The target is an archease domain-containing protein from Archaea.

Target sequence: MAQPYRFLEHRADILFEAEGKDFKEALSNSALAMFSVIGKAEGKEKVKEKVKIKEKGENKEQLVVYFLSKLLSEMDTREIVFSSVKIEKLDEGKMEIEATALGENVRPKFSVKAVTFHELQVKEDKKGCTIRVLLDV

Starting antibody Fv: VH: EVQLVQSGAEVKKPGESLKISCKGSGYTFTDYDIGWVRQMPGKGLEWMGIIDPSIGVTRYSPSFQGQVTISADKSITTAYLQWSSLKASDTAMYYCARYNFEDGKDTVHWGQGTLVTVSS VL: DIVMTQTPLSSPVTLGQPASISCRSSQSLRYSNGINLLYWLQQRPGQPPRLLIYEASNRHSGVPDRFSGSGAGTDFTLKISRVEAEDVGVYYCMQTKEFPYTFGGGTKVEIK

Folding the sequences together gives this model.
Amino acid sequence: MAQPYRFLEHRADILFEAEGKDFKEALSNSALAMFSVIGKAEGKEKVKEKVKIKEKGENKEQLVVYFLSKLLSEMDTREIVFSSVKIEKLDEGKMEIEATALGENVRPKFSVKAVTFHELQVKEDKKGCTIRVLLDV
Amino acid sequence: EVQLVQSGAEVKKPGESLKISCKGSGYTFTDYDIGWVRQMPGKGLEWMGIIDPSIGVTRYSPSFQGQVTISADKSITTAYLQWSSLKASDTAMYYCARYNFEDGKDTVHWGQGTLVTVSS
Amino acid sequence: DIVMTQTPLSSPVTLGQPASISCRSSQSLRYSNGINLLYWLQQRPGQPPRLLIYEASNRHSGVPDRFSGSGAGTDFTLKISRVEAEDVGVYYCMQTKEFPYTFGGGTKVEIK
Repeated sequence: MAQPYRFLEHRADILFEAEGKDFKEALSNSALAMFSVIGKAEGKEKVKEKVKIKEKGENKEQLVVYFLSKLLSEMDTREIVFSSVKIEKLDEGKMEIEATALGENVRPKFSVKAVTFHELQVKEDKKGCTIRVLLDV
Repeated sequence: EVQLVQSGAEVKKPGESLKISCKGSGYTFTDYDIGWVRQMPGKGLEWMGIIDPSIGVTRYSPSFQGQVTISADKSITTAYLQWSSLKASDTAMYYCARYNFEDGKDTVHWGQGTLVTVSS
Repeated sequence: DIVMTQTPLSSPVTLGQPASISCRSSQSLRYSNGINLLYWLQQRPGQPPRLLIYEASNRHSGVPDRFSGSGAGTDFTLKISRVEAEDVGVYYCMQTKEFPYTFGGGTKVEIK
């Protein structure tokens, strides 16, 4: 079964594309791609931290970066690695998002400095949504 | 039992290409990262880089960025170290090692080493 | 990059006498949970490296108890309480706190 994201060749930083049926699913898969870079929190331990987040953007591109950046900041501040995320609410009219992420206190294997707007793309068509993100490492 | 088995010794000339391998067995290959370490004759250990075989992501030491390519083929549980154009200064022993970030026992398992000799 | 400095470069030792190897890092190797991401490796002549000590002070399974690791932060020590002939080789410290991972320069233990 194919992963809903793939990593693209990049010389210094990490570039990925995530896919979904719609923007909500592609955004969830973008978060999973970022988590997979940071660590391997496979969820086999019973001690998990639940983190709720809310974010708002002015457009879809900004919402992608702010949402992923909020998840990254929470992982850094709490010293956890997320293994899953569920988007609870996504209001595309207001560009507001609420989500719940689950994480574990494990050592990350990669440091991600930032989620960037560089190379950022949100492409939607009749068959779904593709989100491209460059992570500064 | 966990094993990392490397390809055999190589004797090459400058300018030739080379791809050496590290085959993992006895574990789920995609659960662990594989790193490469160089040891030049009579010298210490130098970390070259690492790959996560589950997603294909690599990180290189700055000294080796652009000098070698690290890759993996998870269908045959094998990691690779590759040069497009060898130099005499690439003469060294090359080791692969398995990294386990979950239990803190990094580099418990090492390959046996691959001697690469590059001379005219 | 975290620079790892080992001393001494060479440690000739009389059989049965102790040996002590120092490793200093340019930055703290302590992770926020208190664990020090410092490892000691042994390389016997003609062999690949093998793990002796993980996370600064924990002996790997099968490593004799004459080997012990101590230290925290930026200063670490490997001790061999009574050197045996099989302990001849080069010892390296290694950090996995951040990329690139780095080794110390090595300490050769040899019998006088």

Every structure and binding outcome described here is a computational prediction rather than a measurement.

The first design carries heavy R59V (numbering is sequential along each chain), replacing a CDR-H2 arginine that rests against target Phe110. In simulations of the complex, the variant is predicted to bind less favorably than the starting antibody, which remains the working design. No reliable pose emerges, but valine may be too short to reach the aromatic ring.

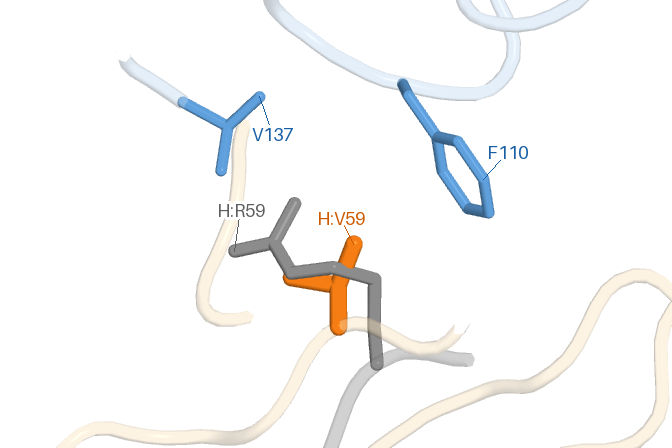
Heavy R59V, with the old side chain in gray, the new one in orange, and target Phe110 and Val137 in blue. The close-ups each come from a single predicted structure, whose polar contacts are dashed; the discussion ignores those that don't recur across predictions.

Heavy I55F alters a CDR-H2 isoleucine that contacts Phe7 on a target strand and Ser36 on a target helix. The modeled complex suggests that it loosens binding greatly, and it is not retained. The variant's placement is uncertain, so crowding by the larger ring is only a possible explanation.

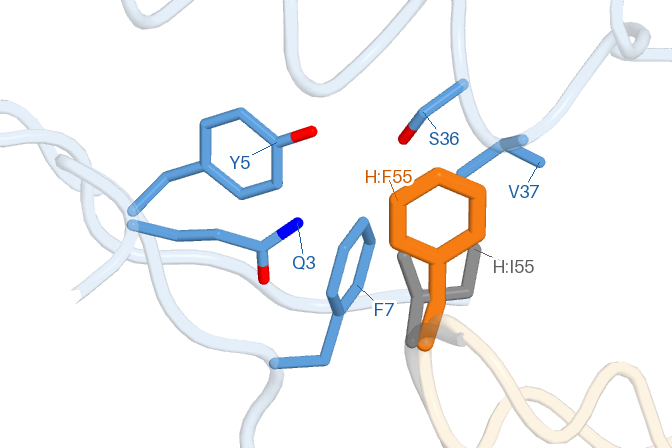
Heavy I55F laid onto the earlier design's pose, near target Phe7, Ser36 and Val37.

Light L37F replaces a CDR-L1 leucine lying against Arg107 in a target loop. The variant is expected to bind more strongly, and it becomes the working design. Phenylalanine keeps the same partner, and its flat ring may suit the arginine's guanidinium group better than an aliphatic chain does. Elsewhere, light Asn33 gains a hydrogen bond to the backbone of target Asn105, while heavy Thr30 and Ile55 lose contact with target Lys40 and Ser36, respectively.

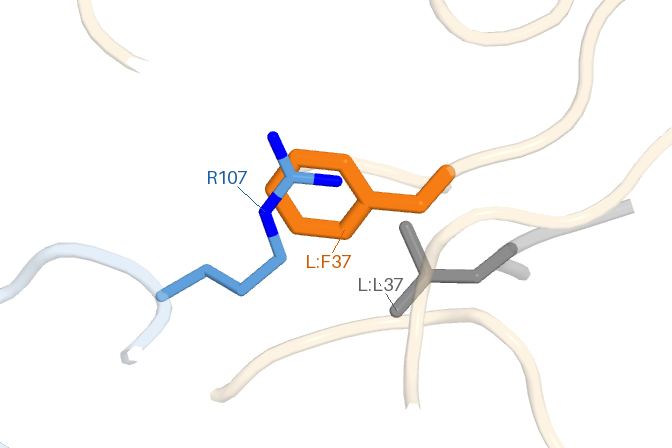
Light L37F beside target Arg107.

Heavy D103L changes a CDR-H3 aspartate that has no persistent contact with the target. When introduced into this binder, it is predicted to improve binding and is carried forward. Leucine lies along target Asn105, Val106 and Arg107, probably burying loop surface that the charged side chain left exposed. Among other adjustments, light Tyr31 exchanges packing on target Val106 and Arg107 for Glu79, and heavy Glu102 no longer sits near the like charge of target Glu42.

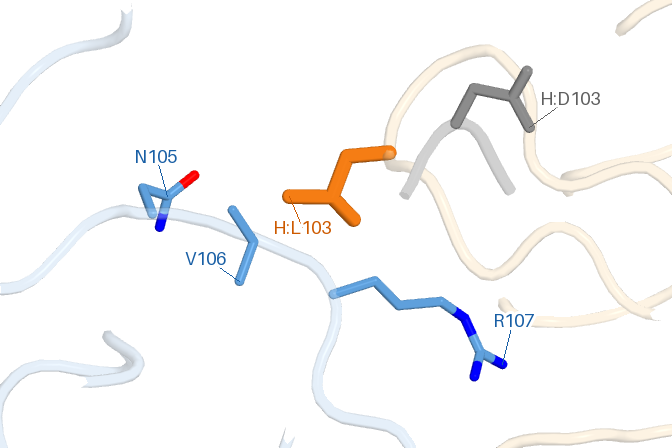
Heavy D103L with target Asn105, Val106 and Arg107, the old binder laid onto the new pose.

Heavy D33L removes a CDR-H1 salt bridge to target Lys109. Predicted affinity goes up, and the substitution joins the working design. Leucine contacts both Lys109 and Phe110, while light Ser32 and Asn33 gain hydrogen bonds to target Asn105. Covering the lysine's hydrocarbon stem and the adjacent ring appears to be worth more than the ion pair, perhaps because heavy Asp52 already balances that charge.

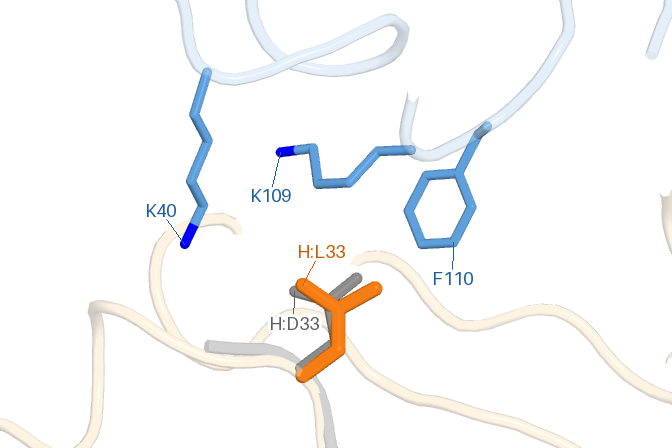
Heavy D33L with target Lys40, Lys109 and Phe110.

The next design combines heavy D52N + light Y31R. Heavy Asp52, in CDR-H2, pairs with target Lys109 and touches Phe110; light Tyr31, in CDR-L1, rests on target Pro108 and hydrogen-bonds to the Val106 backbone. The net prediction is much poorer binding, and neither substitution is kept. The asparagine only grazes Lys109 and the arginine scarcely reaches target Glu79, while heavy Phe101 and Leu103 lose some packing. Losing either the salt bridge or the tyrosine contacts could be responsible, and this design cannot separate them.

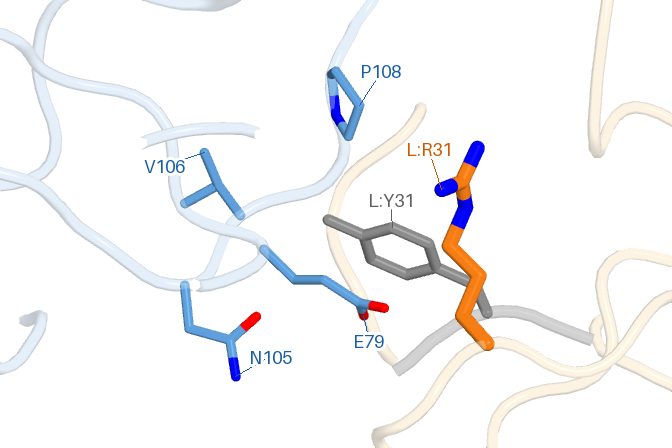
Light Y31R with target Glu79, Asn105, Val106 and Pro108.

Heavy D106Y replaces the CDR-H3 aspartate that forms a salt bridge with target Arg107. In simulations, the variant is computed to bind far less favorably than the working design and is set aside. Tyrosine makes only marginal contact with target Val106 and Arg107, and heavy Arg59, Gln65 and Leu103 each lose an interaction. Extra packing by light Tyr31 apparently cannot make up for leaving the arginine without its countercharge.

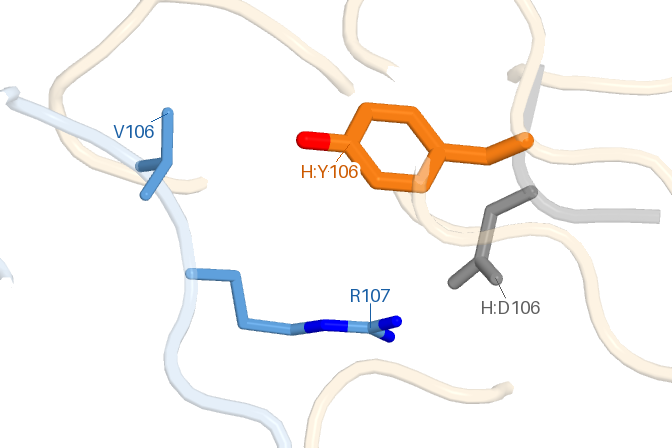
Heavy D106Y with target Val106 and Arg107.

Heavy D52Y changes, on its own, the aspartate that pairs with target Lys109 and touches Phe110. The modeled complex suggests much looser binding, so aspartate stays. Tyrosine lies against Lys109 without neutralizing it, and the pose shifts, bringing heavy Asp31 near target Glu42 and heavy Arg59 near target Lys113. These like-charge encounters probably add to the cost. Both replacements at heavy position 52 are consistent with a need for a compact acid.

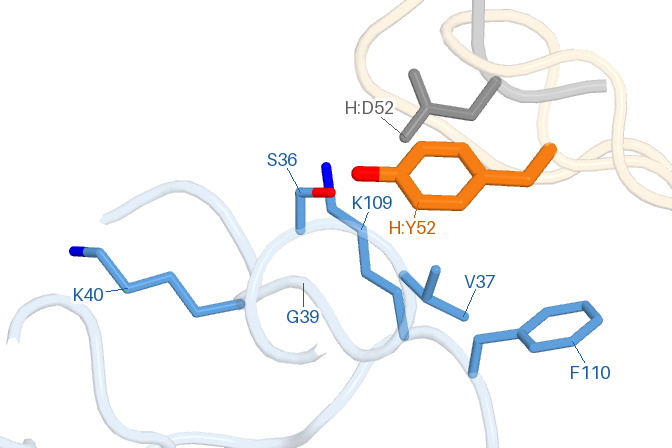
Heavy D52Y among target residues including Lys40, Lys109 and Phe110.

In heavy L33D + light N33R, the leucine covering target Lys109 and Phe110 reverts to aspartate, and the CDR-L1 asparagine bonded to target Asn105 becomes arginine. The variant is expected to bind more weakly than the working design, which stands. Aspartate forms salt bridges with target Lys40 and Lys109 but gives up Phe110. Arginine only brushes target Glu79 and Asn105, and light Ser32 also loses its bond to Asn105. The result agrees with the earlier preference for leucine, although either substitution may contribute.

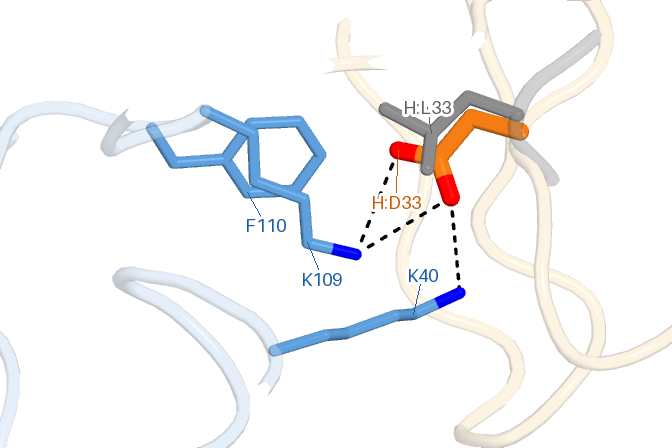
Heavy L33D with target Lys40, Lys109 and Phe110.

Light F99V + Y101A shortens two CDR-L3 aromatics: Phe99, which contacts target Phe110, and Tyr101, which hardly reaches target Lys109. Introduced together, they are predicted to improve binding, and both enter the working design. Valine still meets Phe110, alanine has no lasting target contact, and heavy Asp52 loses its contact with Phe110. These changes do not explain the gain, and neither substitution can be credited alone.

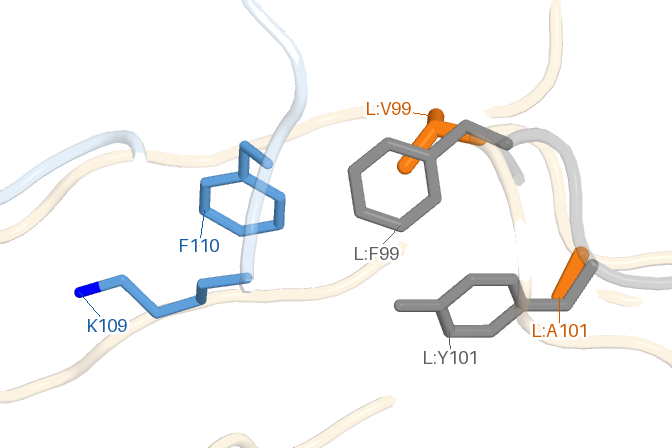
Light F99V + Y101A with target Lys109 and Phe110.

Heavy F101Q replaces a CDR-H3 ring that lies against target Arg107 and Lys109. Predicted affinity falls sharply, and phenylalanine is retained. Glutamine keeps only the Lys109 contact, and heavy Leu33 loses target Phe110, although heavy Asp52 regains it. A broad aromatic surface probably spans the two long basic side chains better than a flexible amide can.

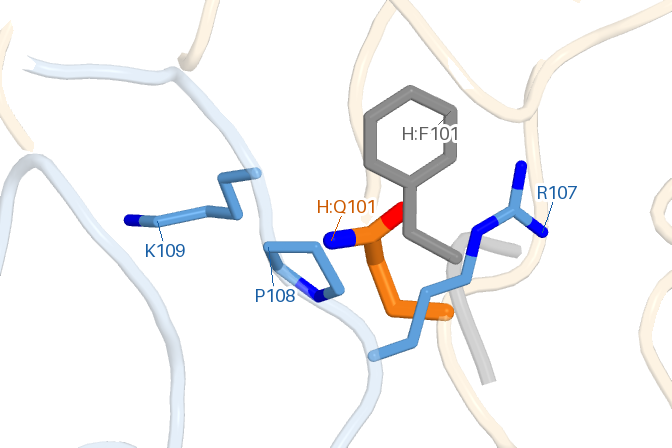
Heavy F101Q with target Arg107, Pro108 and Lys109.

Light N33T alters an asparagine that, in the current working design, only skims target Asn105. On balance, predicted binding is about the same, and the substitution is not adopted. Threonine makes equally marginal contact, suggesting that little depends on which of these small polar residues is present.

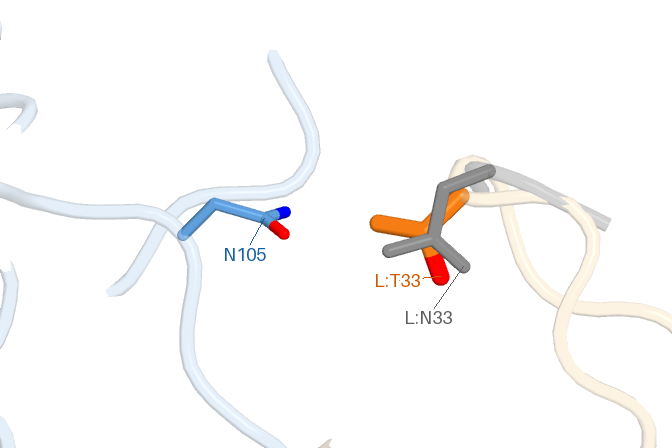
Light N33T beside target Asn105.

Light S32N changes the neighboring serine, which touches target Glu79 and hydrogen-bonds to Asn105. In simulations, the variant is predicted to bind about as favorably as the working design, which keeps serine. Asparagine reproduces both interactions, the likely reason for the tolerance.

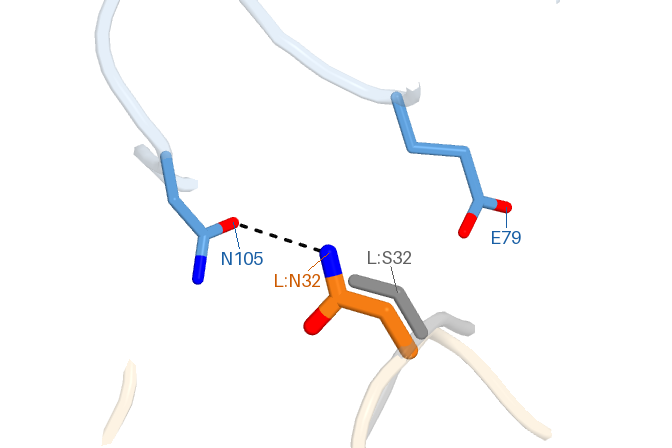
Light S32N with target Glu79 and Asn105.

Heavy T30S modifies a CDR-H1 threonine whose backbone hydrogen-bonds to target Lys40. The modeled complex suggests essentially unchanged binding, and threonine remains. Serine preserves the bond, as is reasonable for an interaction made by the main chain.

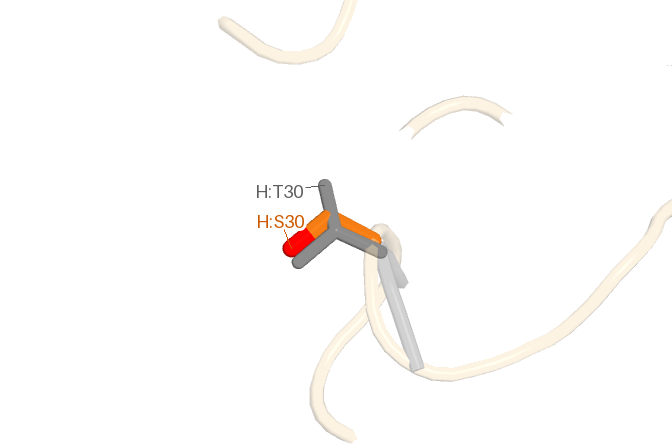
Heavy T30S, with no target residue close enough to be drawn.

Heavy V57L enlarges a CDR-H2 valine nestled against target Phe7, Ile14 and Phe110. The variant is expected to bind far more weakly and is not carried forward. Leucine touches the same residues, but heavy Leu33 loses its packing against target Lys109, as does heavy Asp106 against target Arg107. The longer side chain may overfill a snug site and disturb the fit along the loop.

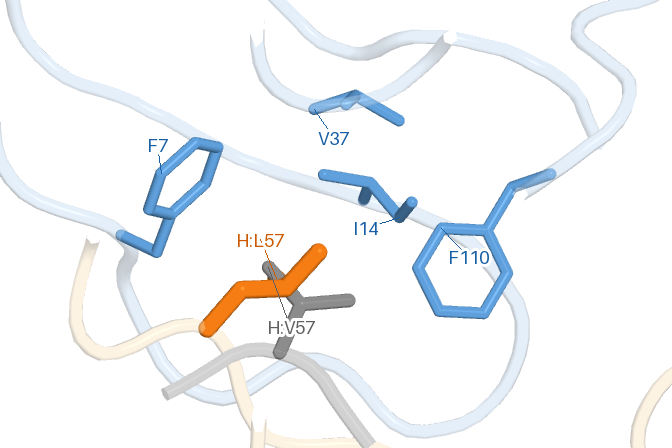
Heavy V57L with target Phe7, Ile14, Val37 and Phe110.

The best design overall therefore carries heavy D33L + D103L and light L37F + F99V + Y101A. Its interface is modeled with confidence, and it is predicted to bind far better than the starting antibody.

Final sequence: VH: EVQLVQSGAEVKKPGESLKISCKGSGYTFTDYLIGWVRQMPGKGLEWMGIIDPSIGVTRYSPSFQGQVTISADKSITTAYLQWSSLKASDTAMYYCARYNFELGKDTVHWGQGTLVTVSS VL: DIVMTQTPLSSPVTLGQPASISCRSSQSLRYSNGINFLYWLQQRPGQPPRLLIYEASNRHSGVPDRFSGSGAGTDFTLKISRVEAEDVGVYYCMQTKEVPATFGGGTKVEIK

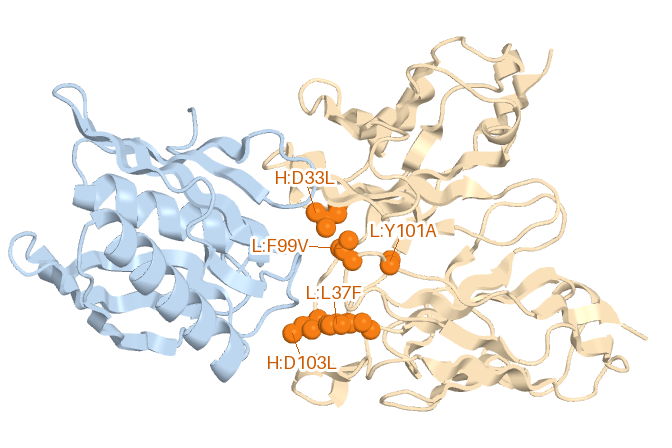
The final complex, with the target in pale blue, the binder in pale orange and the side chains that differ from the start as orange spheres.

Taken together, the predictions favor a binder that surrounds the target loop from Asn105 to Phe110 with nonpolar surface while keeping selected countercharges. Heavy Asp52 supplies the charge for target Lys40 and Lys109, and heavy Asp106 for target Arg107, which also hydrogen-bonds to light Thr96. Around them, the preferred side chains are leucines at heavy 33 and 103 and phenylalanines at heavy 101 and light 37. The target patch around Phe7 and Phe110 favors the β-branched heavy Ile55 and Val57 and the long heavy Arg59, while smaller residues at light 99 and 101 are favored as a pair. Heavy 30 and light 32 and 33 tolerate conservative polar exchanges. The predictions argue against enlarging heavy 55 or 57, shortening heavy 59, making heavy 101 polar, or giving up the acids at heavy 52 and 106.